Biochemist: How does an antibody grip a surface that mixes greasy side chains, charges and exposed loop backbone? The target is a DUF1801 domain-containing protein from Microbacteriaceae.

Its sequence: MSRGLAATTPEEYLAAAPADQALALRTVLGRLLDALPGAQTVISYGIIVVRVDGRAFVGLSAARTHCSLHLMSTVAAASLAEVLPEGRLVGATVHFSADAPLGPATVRTIVEARRHVLD

The starting antibody Fv: VH: QVQLVQSGAEVKKPGSSVKVSCKASGGSVSNQANSWVRQAPGQGLEWMGWIVLLLGRDNYAQKFQGRVIITADESSNTAYMELNSLKSEDTAVYYCAKEEEDEFASEEVTDSDFLDIWGQGTMVTVSS VL: DIVLTQTPLSLPVSLGDQASISCRSSQSLVYSDGETFFHWYLQKPGQSPKLLIYKVSNRASGVPDRFSGSGSGTDFTLKISRVEAEDLGVYFCSQTDGAGRTTFGAGTKLELK

In silico complex, binder last:
Amino acid sequence: MSRGLAATTPEEYLAAAPADQALALRTVLGRLLDALPGAQTVISYGIIVVRVDGRAFVGLSAARTHCSLHLMSTVAAASLAEVLPEGRLVGATVHFSADAPLGPATVRTIVEARRHVLD
Amino acid sequence: QVQLVQSGAEVKKPGSSVKVSCKASGGSVSNQANSWVRQAPGQGLEWMGWIVLLLGRDNYAQKFQGRVIITADESSNTAYMELNSLKSEDTAVYYCAKEEEDEFASEEVTDSDFLDIWGQGTMVTVSS
Amino acid sequence: DIVLTQTPLSLPVSLGDQASISCRSSQSLVYSDGETFFHWYLQKPGQSPKLLIYKVSNRASGVPDRFSGSGSGTDFTLKISRVEAEDLGVYFCSQTDGAGRTTFGAGTKLELK
């Protein structure tokens, strides 16, 4: 990111990403926000982070060869391990290609897994 | 209560490397940034970088890019900072630091925006 | 990098004095969501730094109410209403940006005159 910026925004992040990845990330972000009324989107850890009730909920990033959705929860990752209908779960991160953005049903499944965190 | 305990002081020759350990107890090295800050004698604080193991992400200050490697080992609950090609200017106390773990989200990543838990510091002296 | 400039660098005081420390940022620290990730740390002699004030004005756990932080944008102030012996040390301001990069001010040494 340019040093001259006072704050880093999701729009700046997407502008710096390859165009196909930016489009896919914007698509998945829109689906996340549809499923999470009142959520905010910020840059944290150098990636796009969706916050729910002031807490980090999931992240989105462009990697060299794929897009990533970061679950930011070991519990959510475990619950999705055998039921995720799209993408490839690697640790606590769902990998997807720019030409196969995660669909609305998959995003809702991820959101539900993240909301259902056992104590 | 979360504590960070660092390895002991080291004396190094110029051109060598140092690897400082930072063992966490009462908390995890995986879920939050493990940050490294150094302080040369009589000088201020200088951020070096961090790792967030659960995100698979790290970030380094530009000054140290290429010379510093920050890692973490979940099984030992220990983070490490390795600084290579040491110079006399690298003589400093090296601190690890992190955000206090949120009791409601102990297995989740939290935003790291301040450092409220610090290790005791490790003096590294680089002299010929 | 964002530069934080603290003034003064040395602040001699008598116990019971009011103390005021300034920190100025080379650019606005208001984040795109309206947050300001600006903090104050105190390092007492021979100790690790400790968080004192976070996000401009919030006292960290255990910090006495004689400490207060204020400011916005580029100008920030730490005040101590009545200095006690345990307050002596070096005060650092800091900021963390969205990429997670942190910078510190040079420090202000609060010391007995």

Structural biologist: Every structure and binding verdict here comes from computation, not experiment. HC and LC mark the antibody's heavy and light chains, each numbered sequentially; unmarked residues are the target's. Each variant is built on the best design so far, the template.

Biochemist: What do HC E108->Q and LC Y31->T do?

Structural biologist: They are predicted to be tolerated, without gain, so the template stays. HC Q108 replaces a salt bridge to R114 with a hydrogen bond, and LC T31 gives up only glancing contacts with T8 and I43.

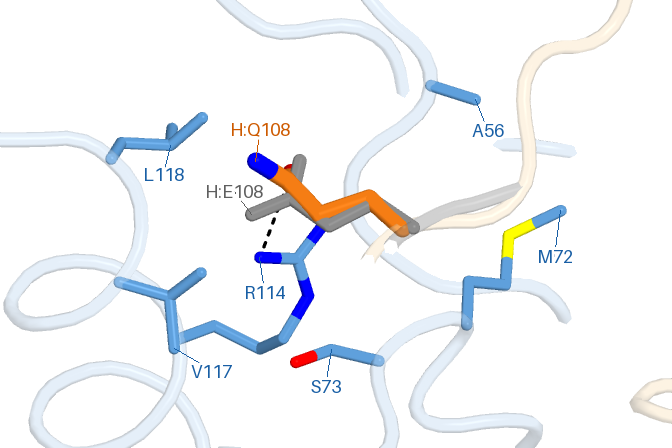
HC E108->Q near S73, R114 and V117, with the old side chain gray, the new one orange and target residues blue. Each close-up shows one of several predicted models, with close polar atoms joined by dashes; some don't hold up in repeat predictions, and the text doesn't count them.

Biochemist: And HC L55->V with HC S112->G?

Structural biologist: The predicted effect is strongly negative. HC L55 originally lies against Y45, H70 and M72, and HC S112 against Y45. The variant cannot be placed reliably, so its contacts offer no explanation.

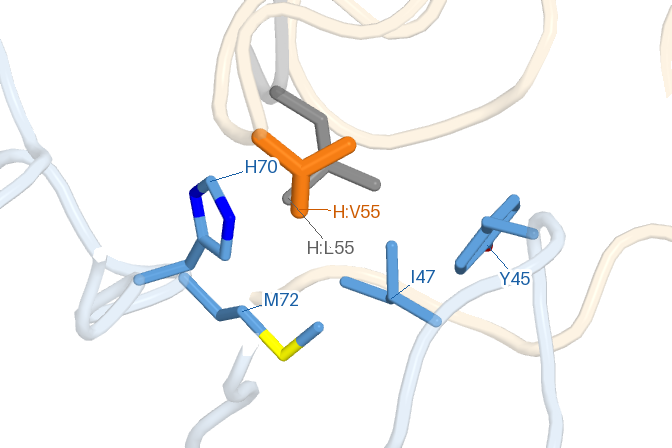
HC L55->V with Y45, I47, H70 and M72.

Biochemist: HC D111->N with LC A99->V?

Structural biologist: Far less likely to bind, by the model. HC D111 pairs with R51 and hydrogen-bonds to S44, while LC A99 grazes Y45 and G46. No dependable new pose emerges, and either mutation could be responsible.

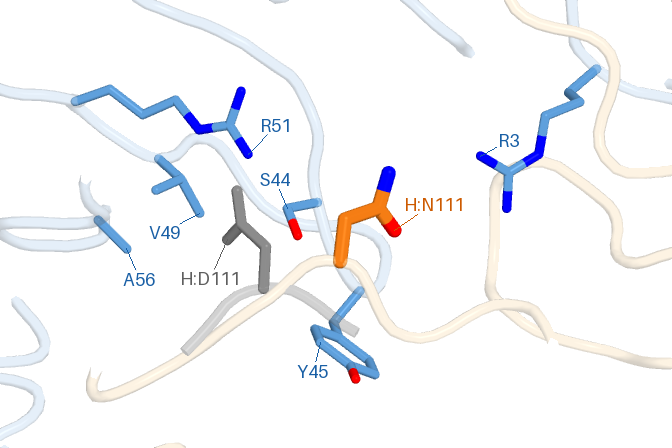
HC D111->N near S44, Y45 and R51.

Biochemist: What about HC L55->Y and HC D102->E?

Structural biologist: They are predicted to be severely damaging. They alter the leucine beside H70 and a salt-bridge partner of R55, but the resulting arrangement is too uncertain to interpret.

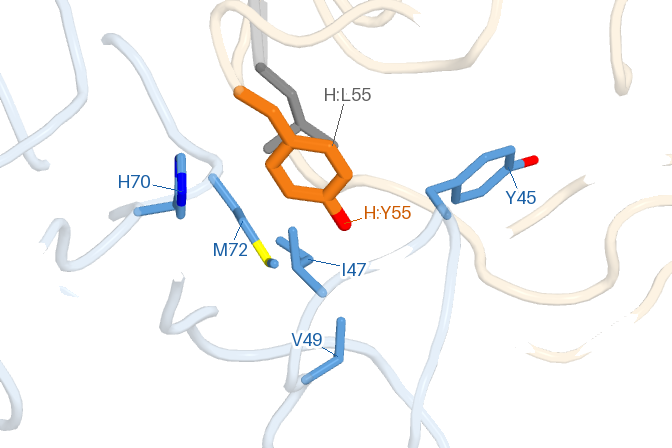
HC L55->Y among Y45, H70 and M72.

Biochemist: HC E107->R together with LC F37->E?

Structural biologist: Inferior by the score. HC R107 abandons the glutamate's hydrogen bonds with T74 for S73 and V117, LC E37 loses a faint touch on R51, and HC D111 releases S44. The new bonds apparently fail to compensate.

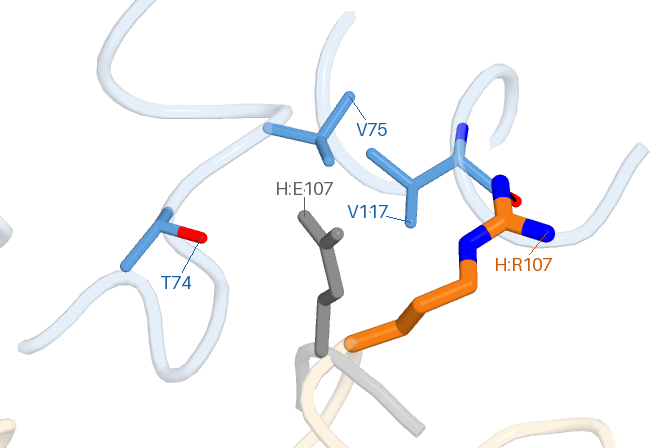
HC E107->R with T74, V75 and V117.

Biochemist: How about HC V52->F and HC V109->F?

Structural biologist: This pair is predicted to be advantageous and enters the template. HC F52 stays against Y45. HC F109 keeps the valine's contacts with Y45 and M72, including the backbone bond to M72, and adds A56. Larger rings may fill space better, though neither earns the credit alone.

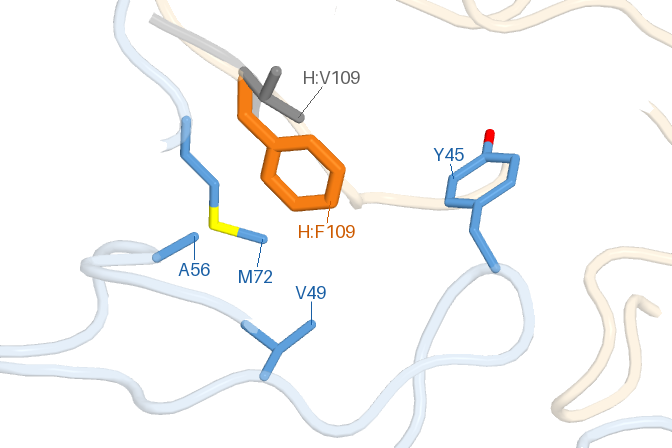
HC V109->F beside Y45, A56 and M72.

Biochemist: Then HC E108->D with HC F109->G?

Structural biologist: The predicted effect is negative. HC D108 pairs with R55 as well as R114, but HC G109 loses the ring's packing and the backbone bond to M72. An extra salt bridge seems a poor substitute.

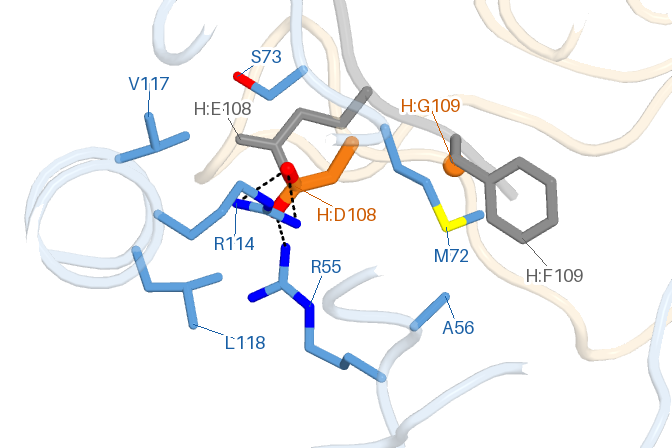
HC E108->D and HC F109->G near R55, M72 and R114.

Biochemist: What of HC D113->K and LC E35->K?

Structural biologist: Superior by the score, so both carry forward. The pose shifts, and HC K113 rests on S44, whereas the aspartate bonds to Y45. LC 35, previously without a stable partner, now puts positive charge near R51, and HC E108 loses its salt bridge to R114. These contacts don't explain the gain.

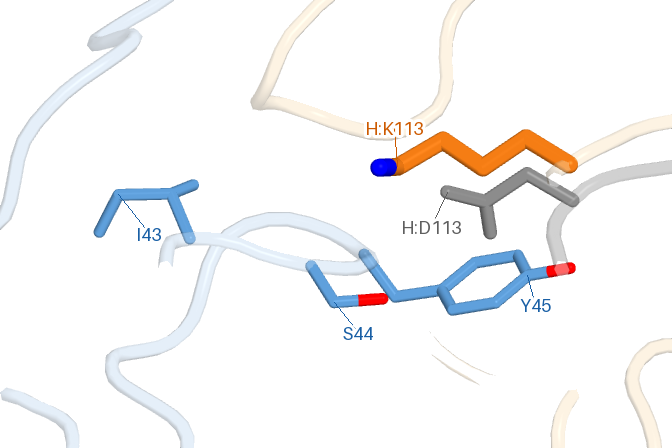
HC D113->K alongside I43, S44 and Y45.

Biochemist: HC R57->W plus HC K113->Y?

Structural biologist: Less likely to bind, by the model. HC W57 keeps I47 and adds R3, G4 and S61, HC Y113 turns packing on S44 into a hydrogen bond, and both bond to the Y45 backbone. The richer contacts leave the decline unexplained.

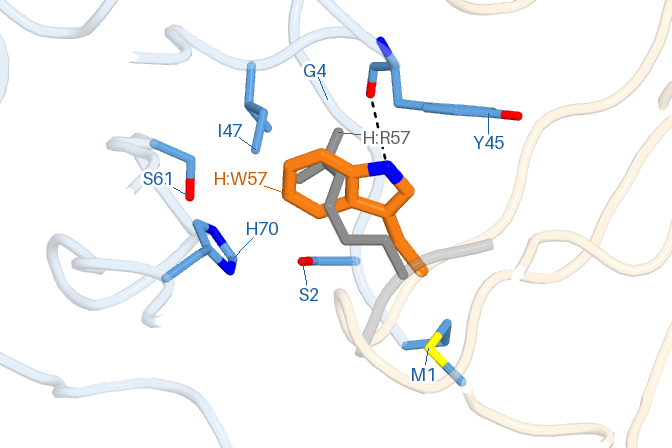
HC R57->W with G4, Y45, I47 and S61.

Biochemist: And HC L54->S alone?

Structural biologist: It is predicted to be highly damaging. Leucine leans on M72, whereas serine scarcely reaches M72 or A92. This spot probably needs a substantial nonpolar side chain to cover the methionine.

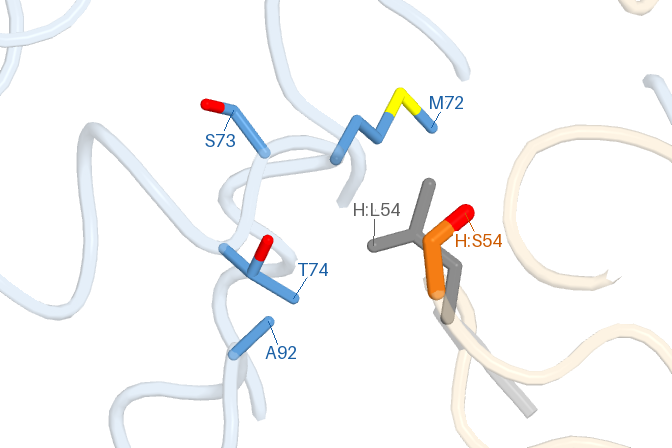
HC L54->S near M72 and A92.

Biochemist: HC A33->M?

Structural biologist: That is inferior by the score. Both side chains touch Y45, while elsewhere LC S32 loses T9 and HC D111 gains S44. Extra bulk may disturb the fit, but the contacts are inconclusive.

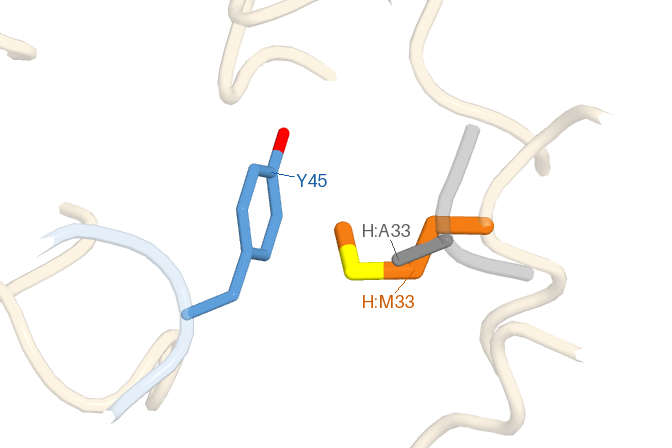
HC A33->M beside Y45.

Biochemist: What happens with HC L55->I and LC K35->H?

Structural biologist: The predicted effect is neutral, leaving the template unchanged. HC I55 retains I47 and H70 but loses M72. LC H35 only brushes R51, without the lysine's like-charge pairing. Small effects might cancel.

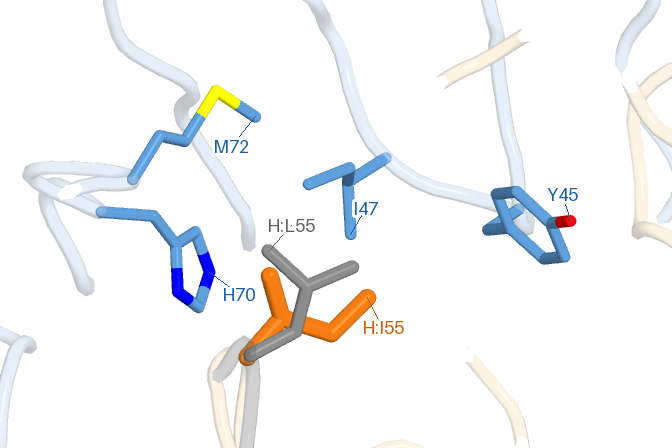
HC L55->I with I47, H70 and M72.

Biochemist: And HC L55->Y by itself?

Structural biologist: Far inferior by the score. Tyrosine keeps I47 and M72 but trades H70 for Y45, and the pose moves. Its long, polar-tipped ring presumably fits poorly in the leucine's place.

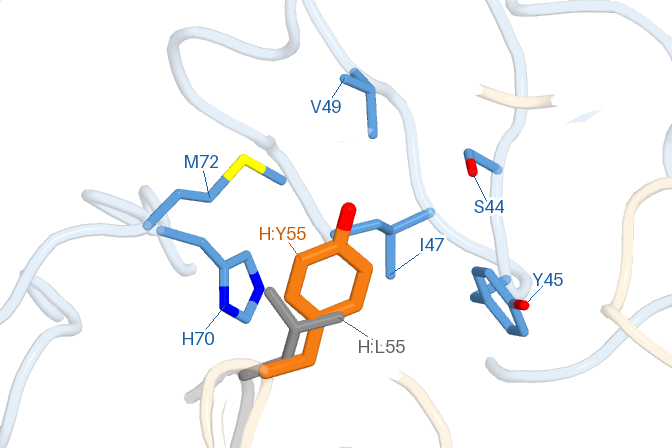
HC L55->Y near Y45, I47, H70 and M72.

Biochemist: HC A33->W with LC Y31->T?

Structural biologist: Much less likely to bind, by the model. HC W33 still meets Y45, LC T31 loses T8, and HC K113 approaches the like-charged R51. Since LC Y31->T appears in an earlier tolerated pair and methionine at HC 33 fares poorly, tryptophan's bulk is the likelier cause.

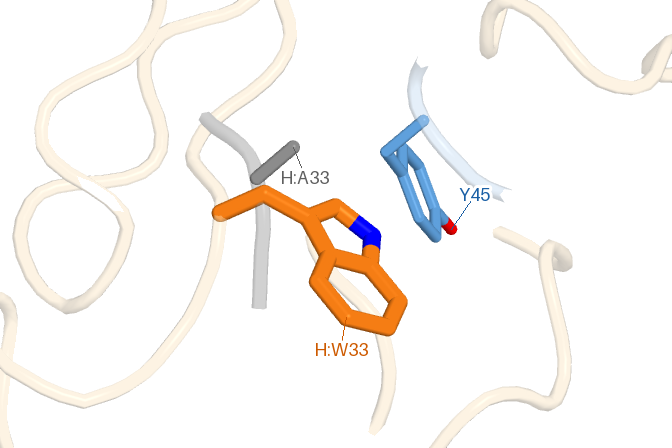
HC A33->W next to Y45.

Biochemist: What does LC G98->H do?

Structural biologist: The predicted effect is positive, and it joins the template. Glycine offers only a backbone bond to G46. Histidine keeps that, bonds to the Y45 backbone too, and settles against T8 and I43, plausibly using surface that glycine cannot reach.

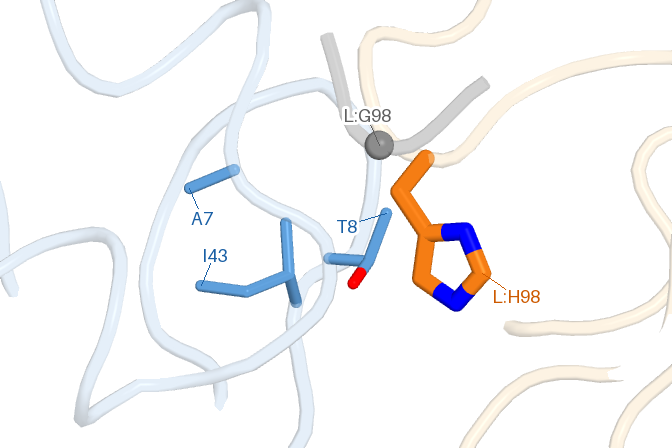
LC G98->H with A7, T8 and I43.

Biochemist: HC G56->D and HC E107->G?

Structural biologist: They are about level by the score and aren't kept. HC 56 goes from no stable contact to skimming T93, while HC 107 switches its backbone bond from G54 to T74. Such bonds need no side chain, which may explain the tolerance.

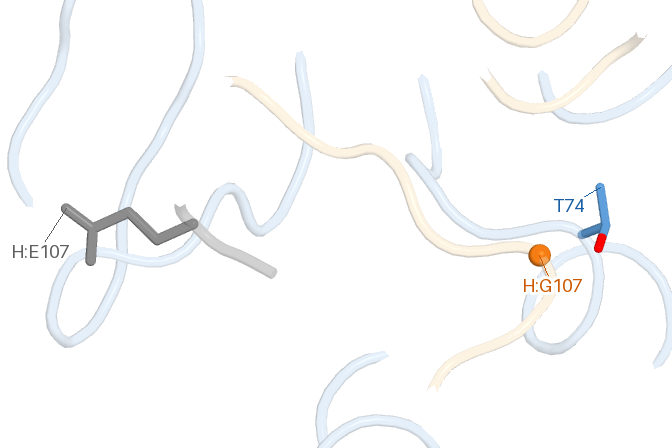
HC E107->G near T74, with the old binder laid onto the new pose.

Biochemist: And HC T110->F with HC D111->Y?

Structural biologist: They are predicted to be tolerated, and the template stands. Where threonine hardly engages, HC F110 nestles against Y45, A56 and M72 and bonds through its backbone to S44. HC Y111 exchanges the R51 salt bridge for contact with V42. New packing may offset the lost charge pair.

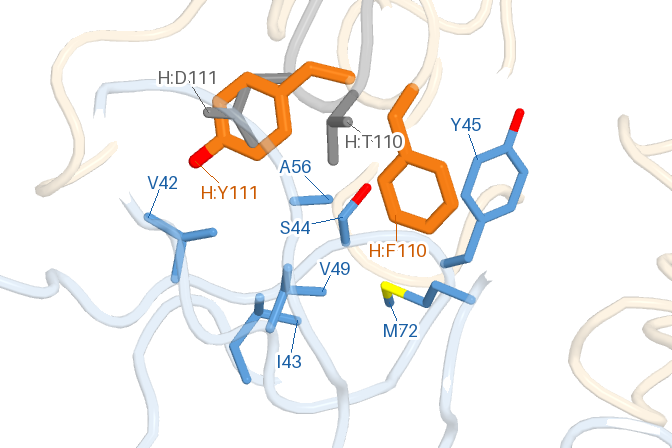
HC T110->F and HC D111->Y among V42, Y45, A56 and M72.

Biochemist: Which design comes out best overall?

Structural biologist: The one carrying HC V52->F, HC V109->F, HC D113->K, LC E35->K and LC G98->H. By the model, it is far more likely to bind than the start, and its interface is confidently predicted.

Its sequence: VH: QVQLVQSGAEVKKPGSSVKVSCKASGGSVSNQANSWVRQAPGQGLEWMGWIFLLLGRDNYAQKFQGRVIITADESSNTAYMELNSLKSEDTAVYYCAKEEEDEFASEEFTDSKFLDIWGQGTMVTVSS VL: DIVLTQTPLSLPVSLGDQASISCRSSQSLVYSDGKTFFHWYLQKPGQSPKLLIYKVSNRASGVPDRFSGSGSGTDFTLKISRVEAEDLGVYFCSQTDHAGRTTFGAGTKLELK

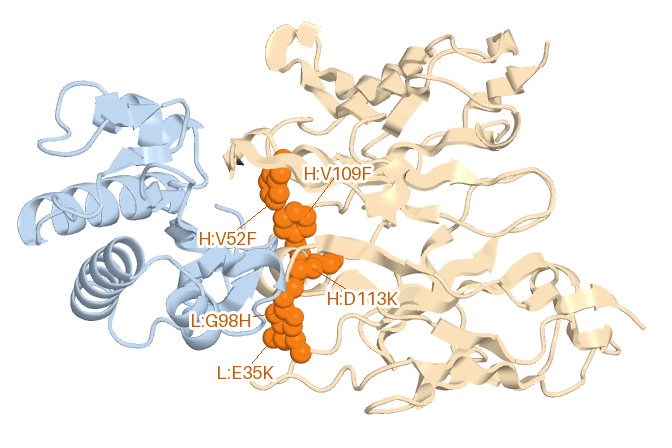
The final complex, with the target pale blue, the binder pale orange and side chains that differ from the start as orange spheres.

Biochemist: So what does this target want from a binder?

Structural biologist: The predictions favor surrounding Y45 with aromatic HC W50 and HC F52 beside a small HC A33. They also favor aliphatic cover for I47, H70 and M72: leucine at HC 54, and leucine or perhaps isoleucine at HC 55. Histidine at LC 98 combines backbone bonds to Y45 and G46 with packing on T8 and I43.

HC F52, HC F109 and the two lysines are supported only as pairs, and HC F109 is not among the final model's steady contacts. HC D111 pairs with R51, though that seems replaceable when packing is added. The predictions argue against bulk at HC 33, serine at HC 54, tyrosine at HC 55 and probably glycine at HC 109.